The target is a DUF1381 domain-containing protein from Staphylococcus.

Target sequence: MAKEVIGRNERVILVQVNTKTGDERALYKDDYGGGFQPTTNVAAATDFETKEKADKLAEMLNMLYSMTGNVFKAHSVSEVVERKFLDKELTDNVEKENETTERDTNS

Starting binder: MSQAMQKRTKTALYREVKYEARTKSFSDYAQDLIRVLYELIRVLFRKVDRAKGDEQLAYYEKLLFQQLRWAKEILN

Predicted complex (target, then binder):
């Protein structure tokens, strides 16, 4: 699983909300303890790929929370992360501005 | 008597689900579903054991069978 550092990355994760405190935790797979565990480290969250898959898991988790008397509610969440080279970003913006200006003068 | 046979059938089905989940290769999505179903089924067995009255017992048993059947479908 190689992700590019620079650019835009999108994923769908699950967030567990404590409905009493408002505390938010991302959910990740726990290979040793089983199930999905809460974490404050959002980068560790499991990518469920689509809203449909995440929603189904959230529905099941919420049934589990309800039956165990837990105050948690799981939600599907869209995460978008964009990273840019600060020195190259300026160069790219100048290049794009020049292209746009050239088209505008010709019309 | 009939309840005792139903409880033994549910226990046998759960053991079958556990065995198949450990021995079959599944997609990541199926594994994710099984993780949650496993815990939900365990909770439902406890609810059935602790049910107070016929109405509550019937409700939890219905839910338990539904989850066990779905687990079997995922494992196929």
């Amino acid at each position: 699983m190689a992700k590019e550092v620079i650019g835009r990355n999108e994923r769908v994760i699950l967030v567990q909300v404590n409905t009493k405190t408002g505390d938010e935790r991302a959910l990740y797979k726990d290979d040793y303890g089983g199930g999905f565990q809460p974490t404050t480290n959002v980068a560790a969250a499991t990518d469920f790929e689509t809203k449909e898959k995440a929603d189904k898991l959230a529905e099941m988790l919420n049934m589990l929370y309800s039956m165990t008397g837990n105050v948690f509610k799981a939600h599907s969440v869209s995460e978008v992360v964009e990273r840019k080279f600060l020195d190259k970003e300026l160069t790219d913006n100048v290049e794009k501005e020049n292209e746009t200006t050239e088209r505008d003068t010709n019309s | 008597m009939s309840q005792a046979m139903q409880k033994r059938t549910k226990t046998a089905l759960y053991r079958e689900v556990k065995y198949e989940a450990r021995t079959k290769s599944f997609s990541d999505y199926a594994q994710d579903l099984i993780r949650v179903l496993y815990e939900l089924i365990r909770v439902l067995f406890r609810k059935v054991d602790r049910a107070k009255g016929d109405e509550q017992l019937a409700y939890y048993e219905k839910l338990l069978f539904q989850q066990l059947r779905w687990a079997k479908e995922i494992l196929n």

All structures and binding outcomes here were computed, not measured.

## Step 1: Leu33Met, Val43Tyr

In the prediction, Leu33Met with Val43Tyr rendered the binder less sticky toward the target. On the starting binder's second helix, Leu33 had rested against target Leu57 and Met60, and Val43 against target Met67. The variant could not be placed reliably, so crowding by the tyrosine is only a guess. The starting design remained the baseline.

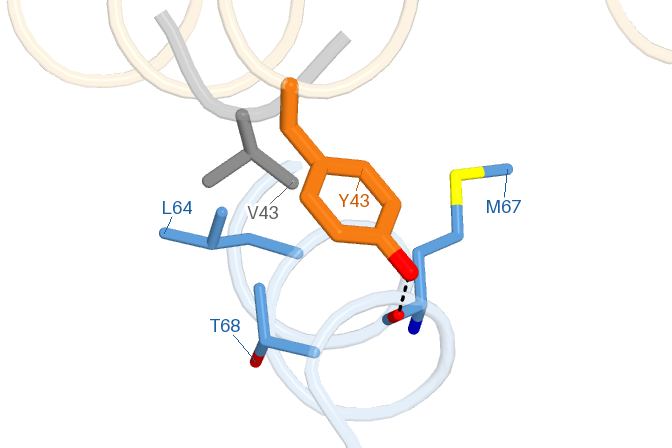
Val43Tyr near target Leu64, Met67 and Thr68, with the old side chain gray, the new one orange and target residues blue. Only one of the repeated predictions is pictured each time, with dashes for its possible hydrogen bonds; the text counts only contacts that most of the models share.

## Step 2: Asp32Lys, Val36Ser

Asp32Lys with Val36Ser gave a worse predicted binder. Binder Asp32 had formed a salt bridge with target Lys29, while Val36 sat against target Phe36, Met60 and Leu61. No dependable pose emerged, but a like charge facing Lys29 and a hydroxyl in a greasy patch were both plausible liabilities.

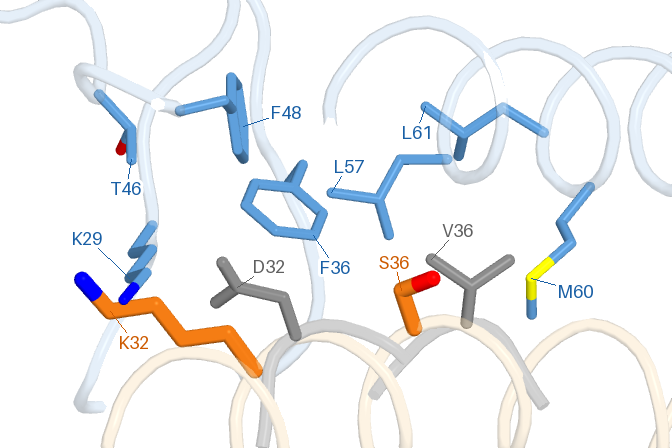
Val36Ser and Asp32Lys, laid onto the earlier pose, near target Lys29, Phe36, Met60 and Leu61.

## Step 3: Val36Leu, Leu37Asn

With Val36Leu and Leu37Asn, modelled binding was stronger than in the baseline, and both were kept. Binder Leu36 retained valine's partners and also reached target Leu57, suggesting that it filled the hydrophobic patch better. Binder Asn37 only grazed target Met60, where leucine had packed, and binder Leu33 lost that methionine too.

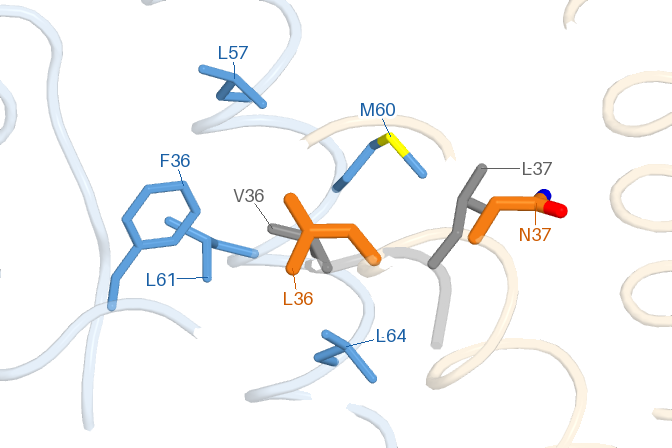
Val36Leu and Leu37Asn beside target Phe36, Leu57, Met60 and Leu61.

## Step 4: Lys10Ala, Tyr29Phe, Leu63Ile

Against the baseline, Lys10Ala, Tyr29Phe and Leu63Ile together won on predicted affinity and were carried forward. Binder Phe29 kept target Lys53 and Leu57 and added Lys56; lysine's long hydrocarbon stem can suit a nonpolar ring. On the binder's third helix, Ile63 settled against target Met67, which leucine had only brushed. Position 10, on the first helix, made no lasting contact, so the other two seemed likelier contributors.

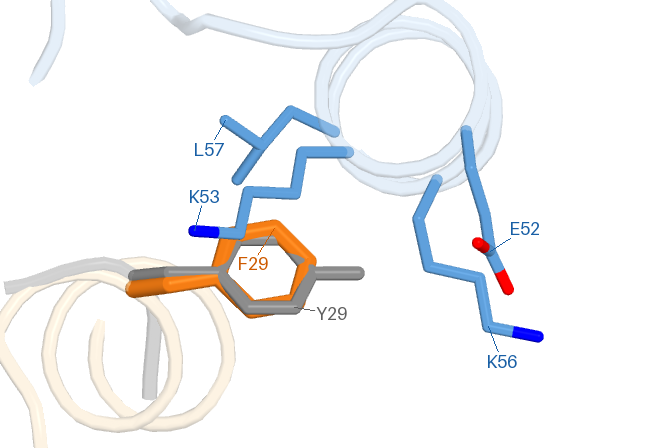
Tyr29Phe beside target Lys53, Lys56 and Leu57.

## Step 5: Asp32Glu, Leu40Tyr

Asp32Glu with Leu40Tyr made the binder far less sticky in the model. Binder Leu40 had nestled among target Met63, Leu64 and Met67, where tyrosine may have been too bulky. Glutamate kept the charge facing target Lys29 but lengthened its reach. The pose was too uncertain to show what either did.

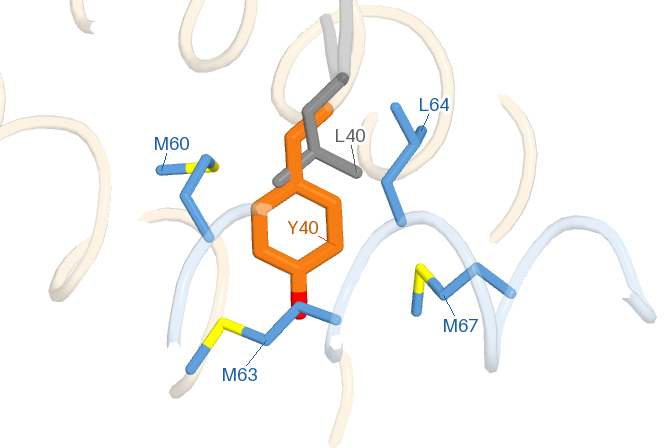
Leu40Tyr near target Met60, Met63, Leu64 and Met67.

## Step 6: Phe29Leu, Leu36Met, Tyr59Ile

Phe29Leu, Leu36Met and Tyr59Ile: a far worse predicted binder, with no trustworthy pose. Binder Tyr59 had hardly touched target Met67. Suspicion therefore fell more on losing the ring beside target Lys53 and Lys56, or on putting a more flexible chain against target Phe36, Met60 and Leu61.

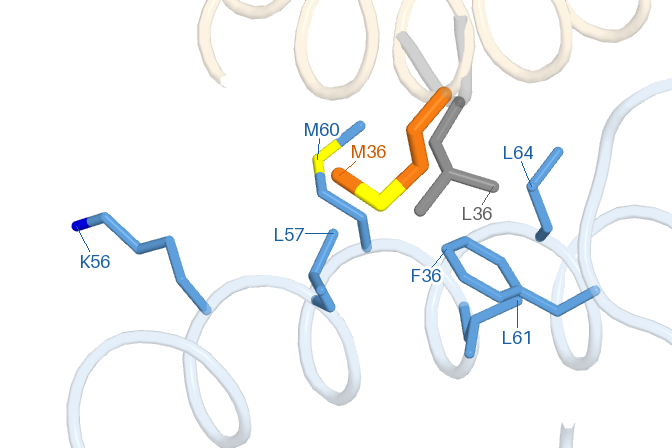
Leu36Met, laid onto the earlier pose, near target Phe36, Met60, Leu61 and Leu64.

## Step 7: Leu33Asn, Leu36Phe

In the Leu33Asn, Leu36Phe variant, computed binding was far weaker than in the baseline. Binder Leu33 had covered target Lys56 and Leu57, a job probably ill suited to a polar amide, and a ring may have overfilled the site of binder Leu36. Without a reliable pose, both remained conjecture.

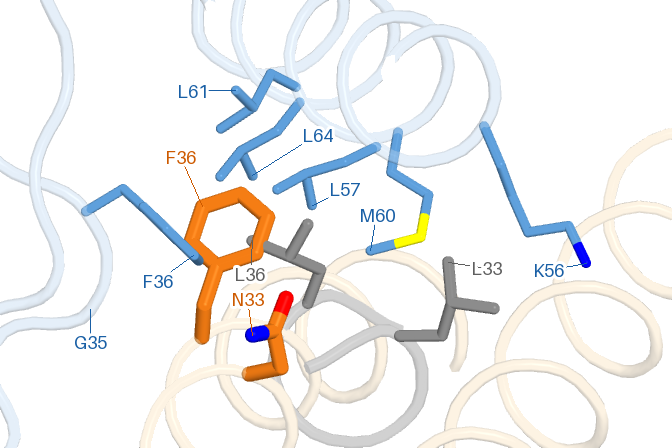
Leu36Phe and Leu33Asn near target Phe36, Lys56, Leu57 and Met60.

## Step 8: Arg35Met, Gln67Lys

Arg35Met with Gln67Lys lost to the baseline on predicted affinity. Binder Arg35 had leaned on target Gly34, whereas methionine found no steady partner. Binder Lys67 packed against target Met63, which glutamine had only skimmed. This exchange of contacts did not clearly explain the loss.

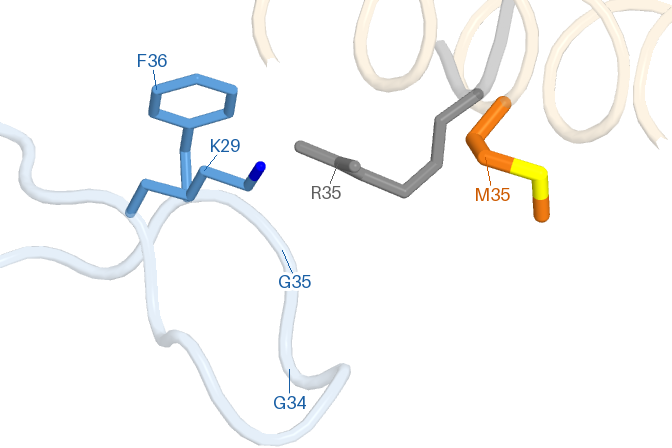
Arg35Met near target Lys29, Gly34, Gly35 and Phe36.

## Step 9: Phe29Ala, Arg35Ser

Phe29Ala with Arg35Ser was predicted to leave the binder far less sticky. The complex was poorly defined, but a methyl group could hardly replace the ring that had spanned target Lys53, Lys56 and Leu57. That probably mattered more than shortening the side chain by target Gly34.

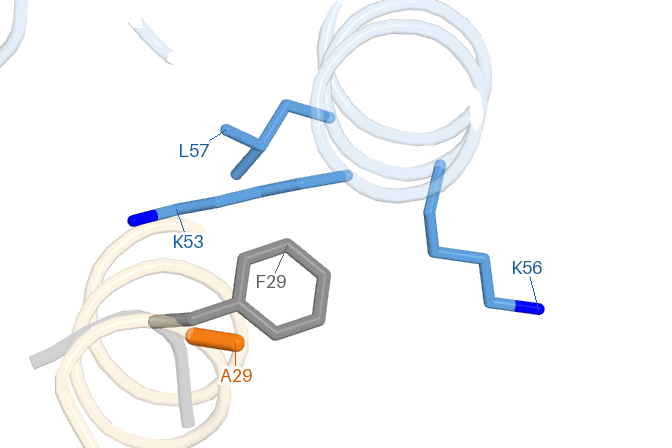
Phe29Ala near target Lys53, Lys56 and Leu57.

## Step 10: Arg35Asn, Glu39Gln

Arg35Asn with Glu39Gln produced a better predicted binder, which became the baseline. Binder Asn35 gave up the contact with target Gly34, evidently a dispensable one. Binder Gln39 lay against target Leu64 as glutamate had. A neutral amide may be easier to bury beside leucine, though the contacts themselves showed no gain.

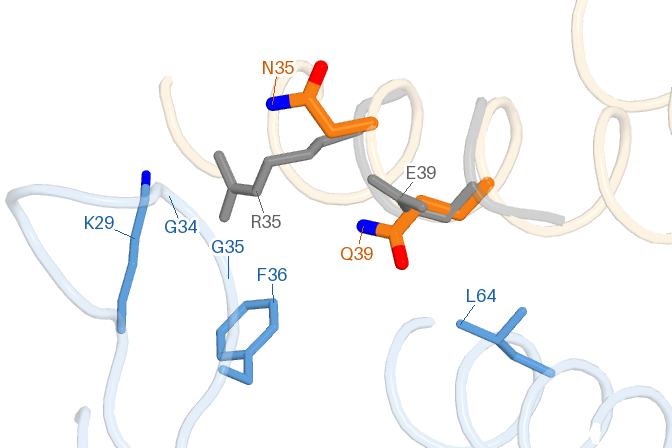
Glu39Gln and Arg35Asn near target Gly34, Phe36 and Leu64.

## Step 11: Gln31Arg, Tyr38Phe

With Gln31Arg and Tyr38Phe, the modelled association was stronger than in the baseline, and both stayed. Neither of these second-helix positions touched the target consistently, before or after, so the contacts offered no explanation.

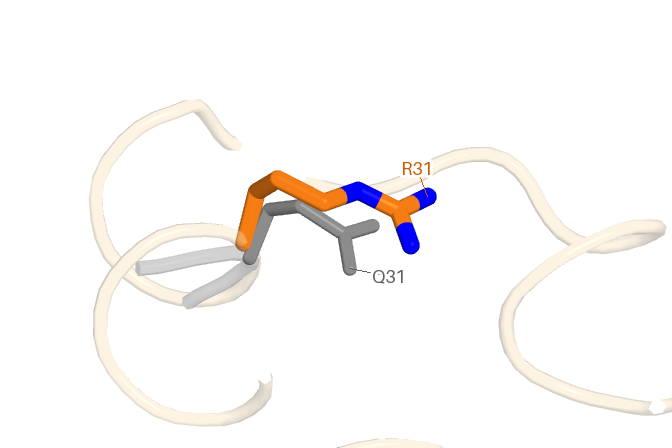
Gln31Arg, with no target residue close enough to draw.

## Step 12: Thr9Ile, Leu36Val

Against the baseline, Thr9Ile with Leu36Val lost on computed affinity. Valine held target Leu57, Met60 and Leu61 but fell short of target Phe36. Binder Phe29 also lost target Leu57, and binder Leu40 lost target Met60. Since binder position 9 stayed out of the interface, the shorter side chain at 36 was the likelier cause.

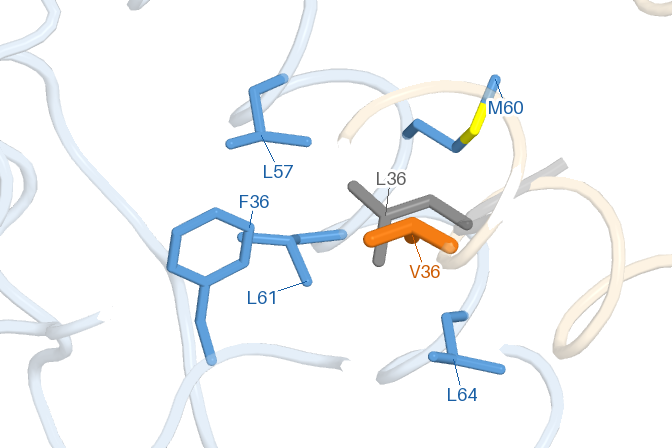
Leu36Val beside target Phe36, Leu57, Met60 and Leu61.

## Step 13: Leu36Ile, Gln67Leu

As modelled, Leu36Ile with Gln67Leu rendered the binder less sticky. Isoleucine kept leucine's partners, but binder Phe29 slipped off target Leu57 and binder Tyr60 off target Met67, perhaps because branching nearer the backbone altered the fit. Binder Leu67 lacked glutamine's light touch on target Met60 and Met63. A new salt bridge from binder Arg69 to target Glu59 did not make up the difference.

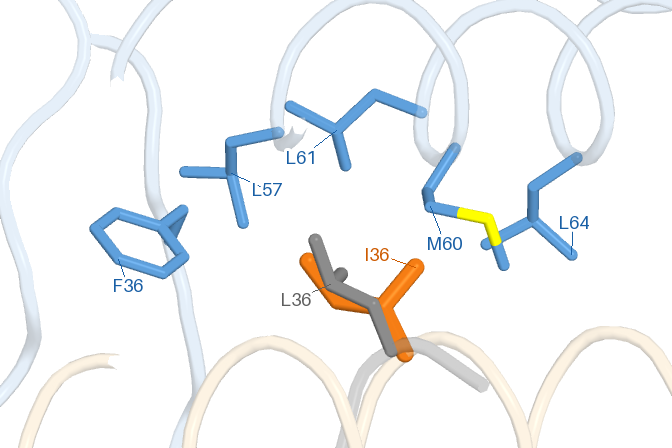
Leu36Ile beside target Phe36, Leu57, Met60 and Leu61.

## Step 14: Phe29Asp, Leu36Ile

Phe29Asp with Leu36Ile: a far worse binder by prediction. Binder Asp29 formed a salt bridge with target Lys53 but abandoned target Lys56 and Leu57, and binder Ile36 lost Leu57 as well. The previous step had carried the same isoleucine with a smaller loss, suggesting that an ion pair was a poor substitute for the ring's packing.

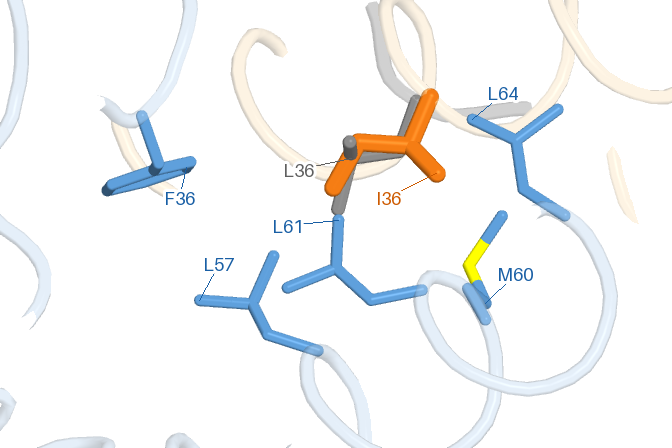
Leu36Ile with target Phe36, Leu57, Met60, Leu61 and Leu64.

## Step 15: Asp32Val, Leu36Phe, Lys47Met

With Asp32Val, Leu36Phe and Lys47Met, predicted binding was far weaker than in the baseline, and no convincing pose emerged. The mutations removed the acid paired with target Lys29, replaced the lysine hydrogen-bonded to the backbone of target Met67, and again put a ring at binder position 36. Any of these could have hurt.

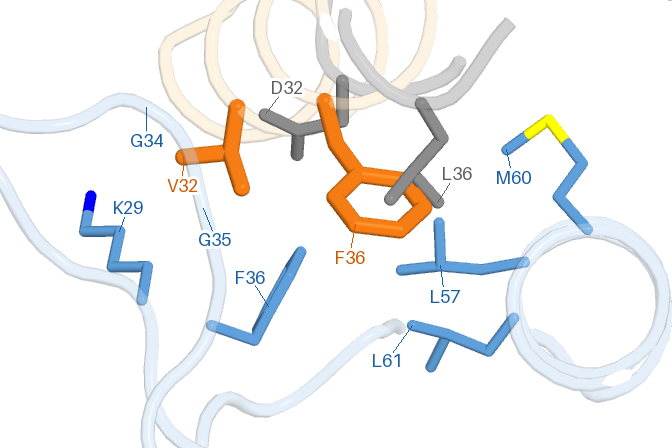
Leu36Phe and Asp32Val near target Lys29, Phe36, Leu57 and Met60.

## Step 16: Lys7Arg, Trp70Lys

Lys7Arg with Trp70Lys beat the baseline on predicted affinity, and both were adopted. Binder position 7 had no steady partner either way. Binder Trp70 had lain on target Met60, whereas lysine only brushed it and neighboring Glu59. Meanwhile, binder Leu33, Ile63 and Gln67 gained packing on target Met60, Met67 and Met63, respectively. Removing the bulky indole may have let the helices settle better.

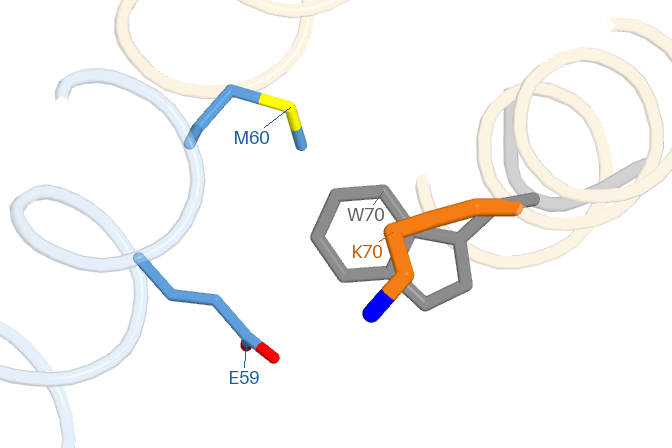
Trp70Lys beside target Glu59 and Met60.

## Step 17: Phe29Trp, Asn37Trp

Phe29Trp with Asn37Trp left the binder less sticky in the prediction. Binder Trp29 kept phenylalanine's partners and added a hydrogen bond to the backbone of target Lys53, while binder Trp37 stayed on target Met60. Binder Leu40, however, lost target Met67, hinting that the larger rings disturbed packing farther along the helix.

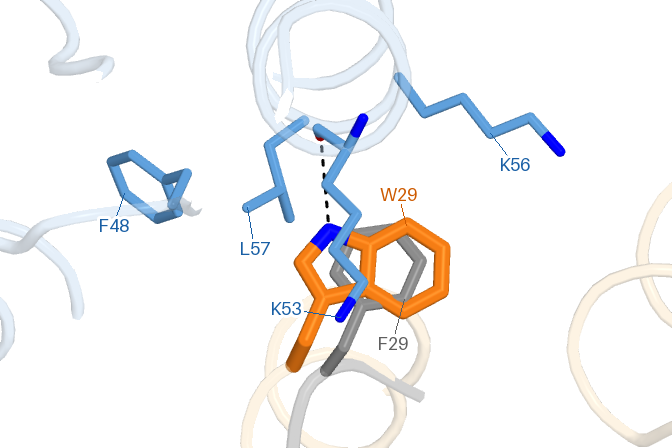
Phe29Trp beside target Phe48, Lys53, Lys56 and Leu57.

## Step 18: Asn37Leu, Gln39Glu

Asn37Leu with Gln39Glu gave a worse computed binder. The restored starting residues still met target Met60 and Leu64, respectively, although binder Gln67 lost target Met63. The result fitted a cost for placing charge beside Leu64, but could also have reflected a preference for asparagine at binder position 37.

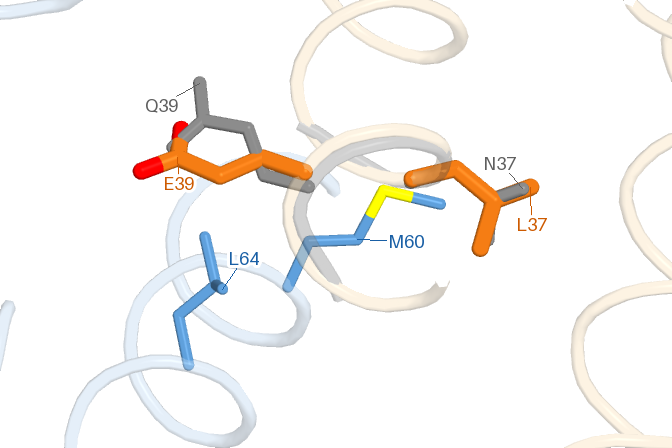
Asn37Leu and Gln39Glu beside target Met60 and Leu64.

## Step 19: Leu36Val, Asn37His, Ile63Leu

In the Leu36Val, Asn37His, Ile63Leu variant, modelled binding was weaker than in the baseline. Valine again missed target Phe36, binder Leu63 only grazed target Met67, and binder His37 remained on target Met60. Binder Phe29 traded target Leu57 for Phe48. Looser packing at binder positions 36 and 63 was a plausible cause.

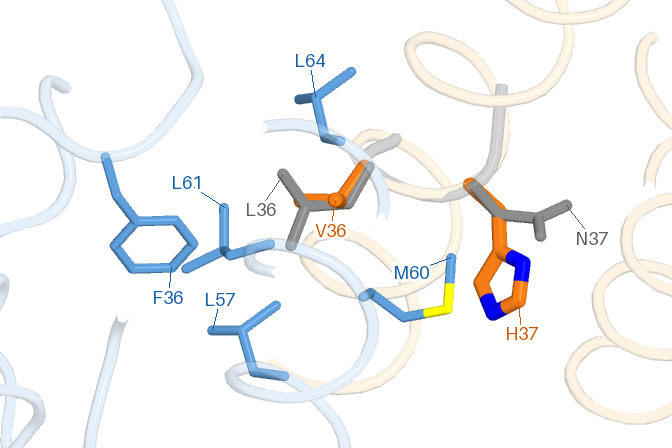
Leu36Val and Asn37His beside target Phe36, Leu57, Met60 and Leu61.

## What the predictions favor

The best design came from step 16, with a confidently modelled interface and far better predicted binding than the start.

Final binder: MSQAMQRRTATALYREVKYEARTKSFSDFARDLINLNFQLIRVLFRKVDRAKGDEQLAYYEKILFQQLRKAKEILN

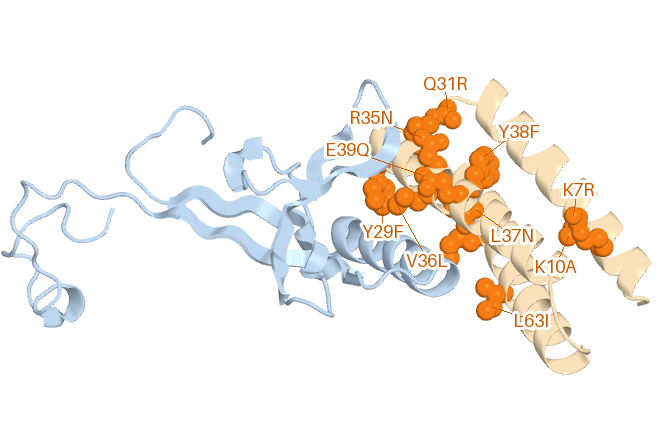
The final complex, with the target pale blue, the binder pale orange and side chains that differ from the start as orange spheres.

The predictions favor a binder helix laying well-fitted nonpolar side chains along the target's helical face from Lys53 to Thr68. Because mutations always came in groups, individual preferences are inferences. On the binder, position 29 favors phenylalanine across target Lys53, Lys56 and Leu57, with binder Leu33 alongside. Position 36 favors leucine against target Phe36, Met60 and Leu61. Binder Leu40, Val43, Leu44, Tyr60 and Ile63 gather around target Met67.

Among the binder's polar residues, the predictions favor keeping Asp32 paired with target Lys29, and Lys47 bonded to the backbone of target Met67. Neutral amides suit binder positions 37, 39 and 67, beside target Met60, Leu64 and Met63, and lysine appears preferable to tryptophan at 70.

They argue against small or charged residues at binder position 29, against shorter, differently branched, more flexible or aromatic replacements for Leu36, and against large rings at 37, 40 or 43. An extra salt bridge or hydrogen bond is not expected to pay when it comes with a loss of hydrophobic packing.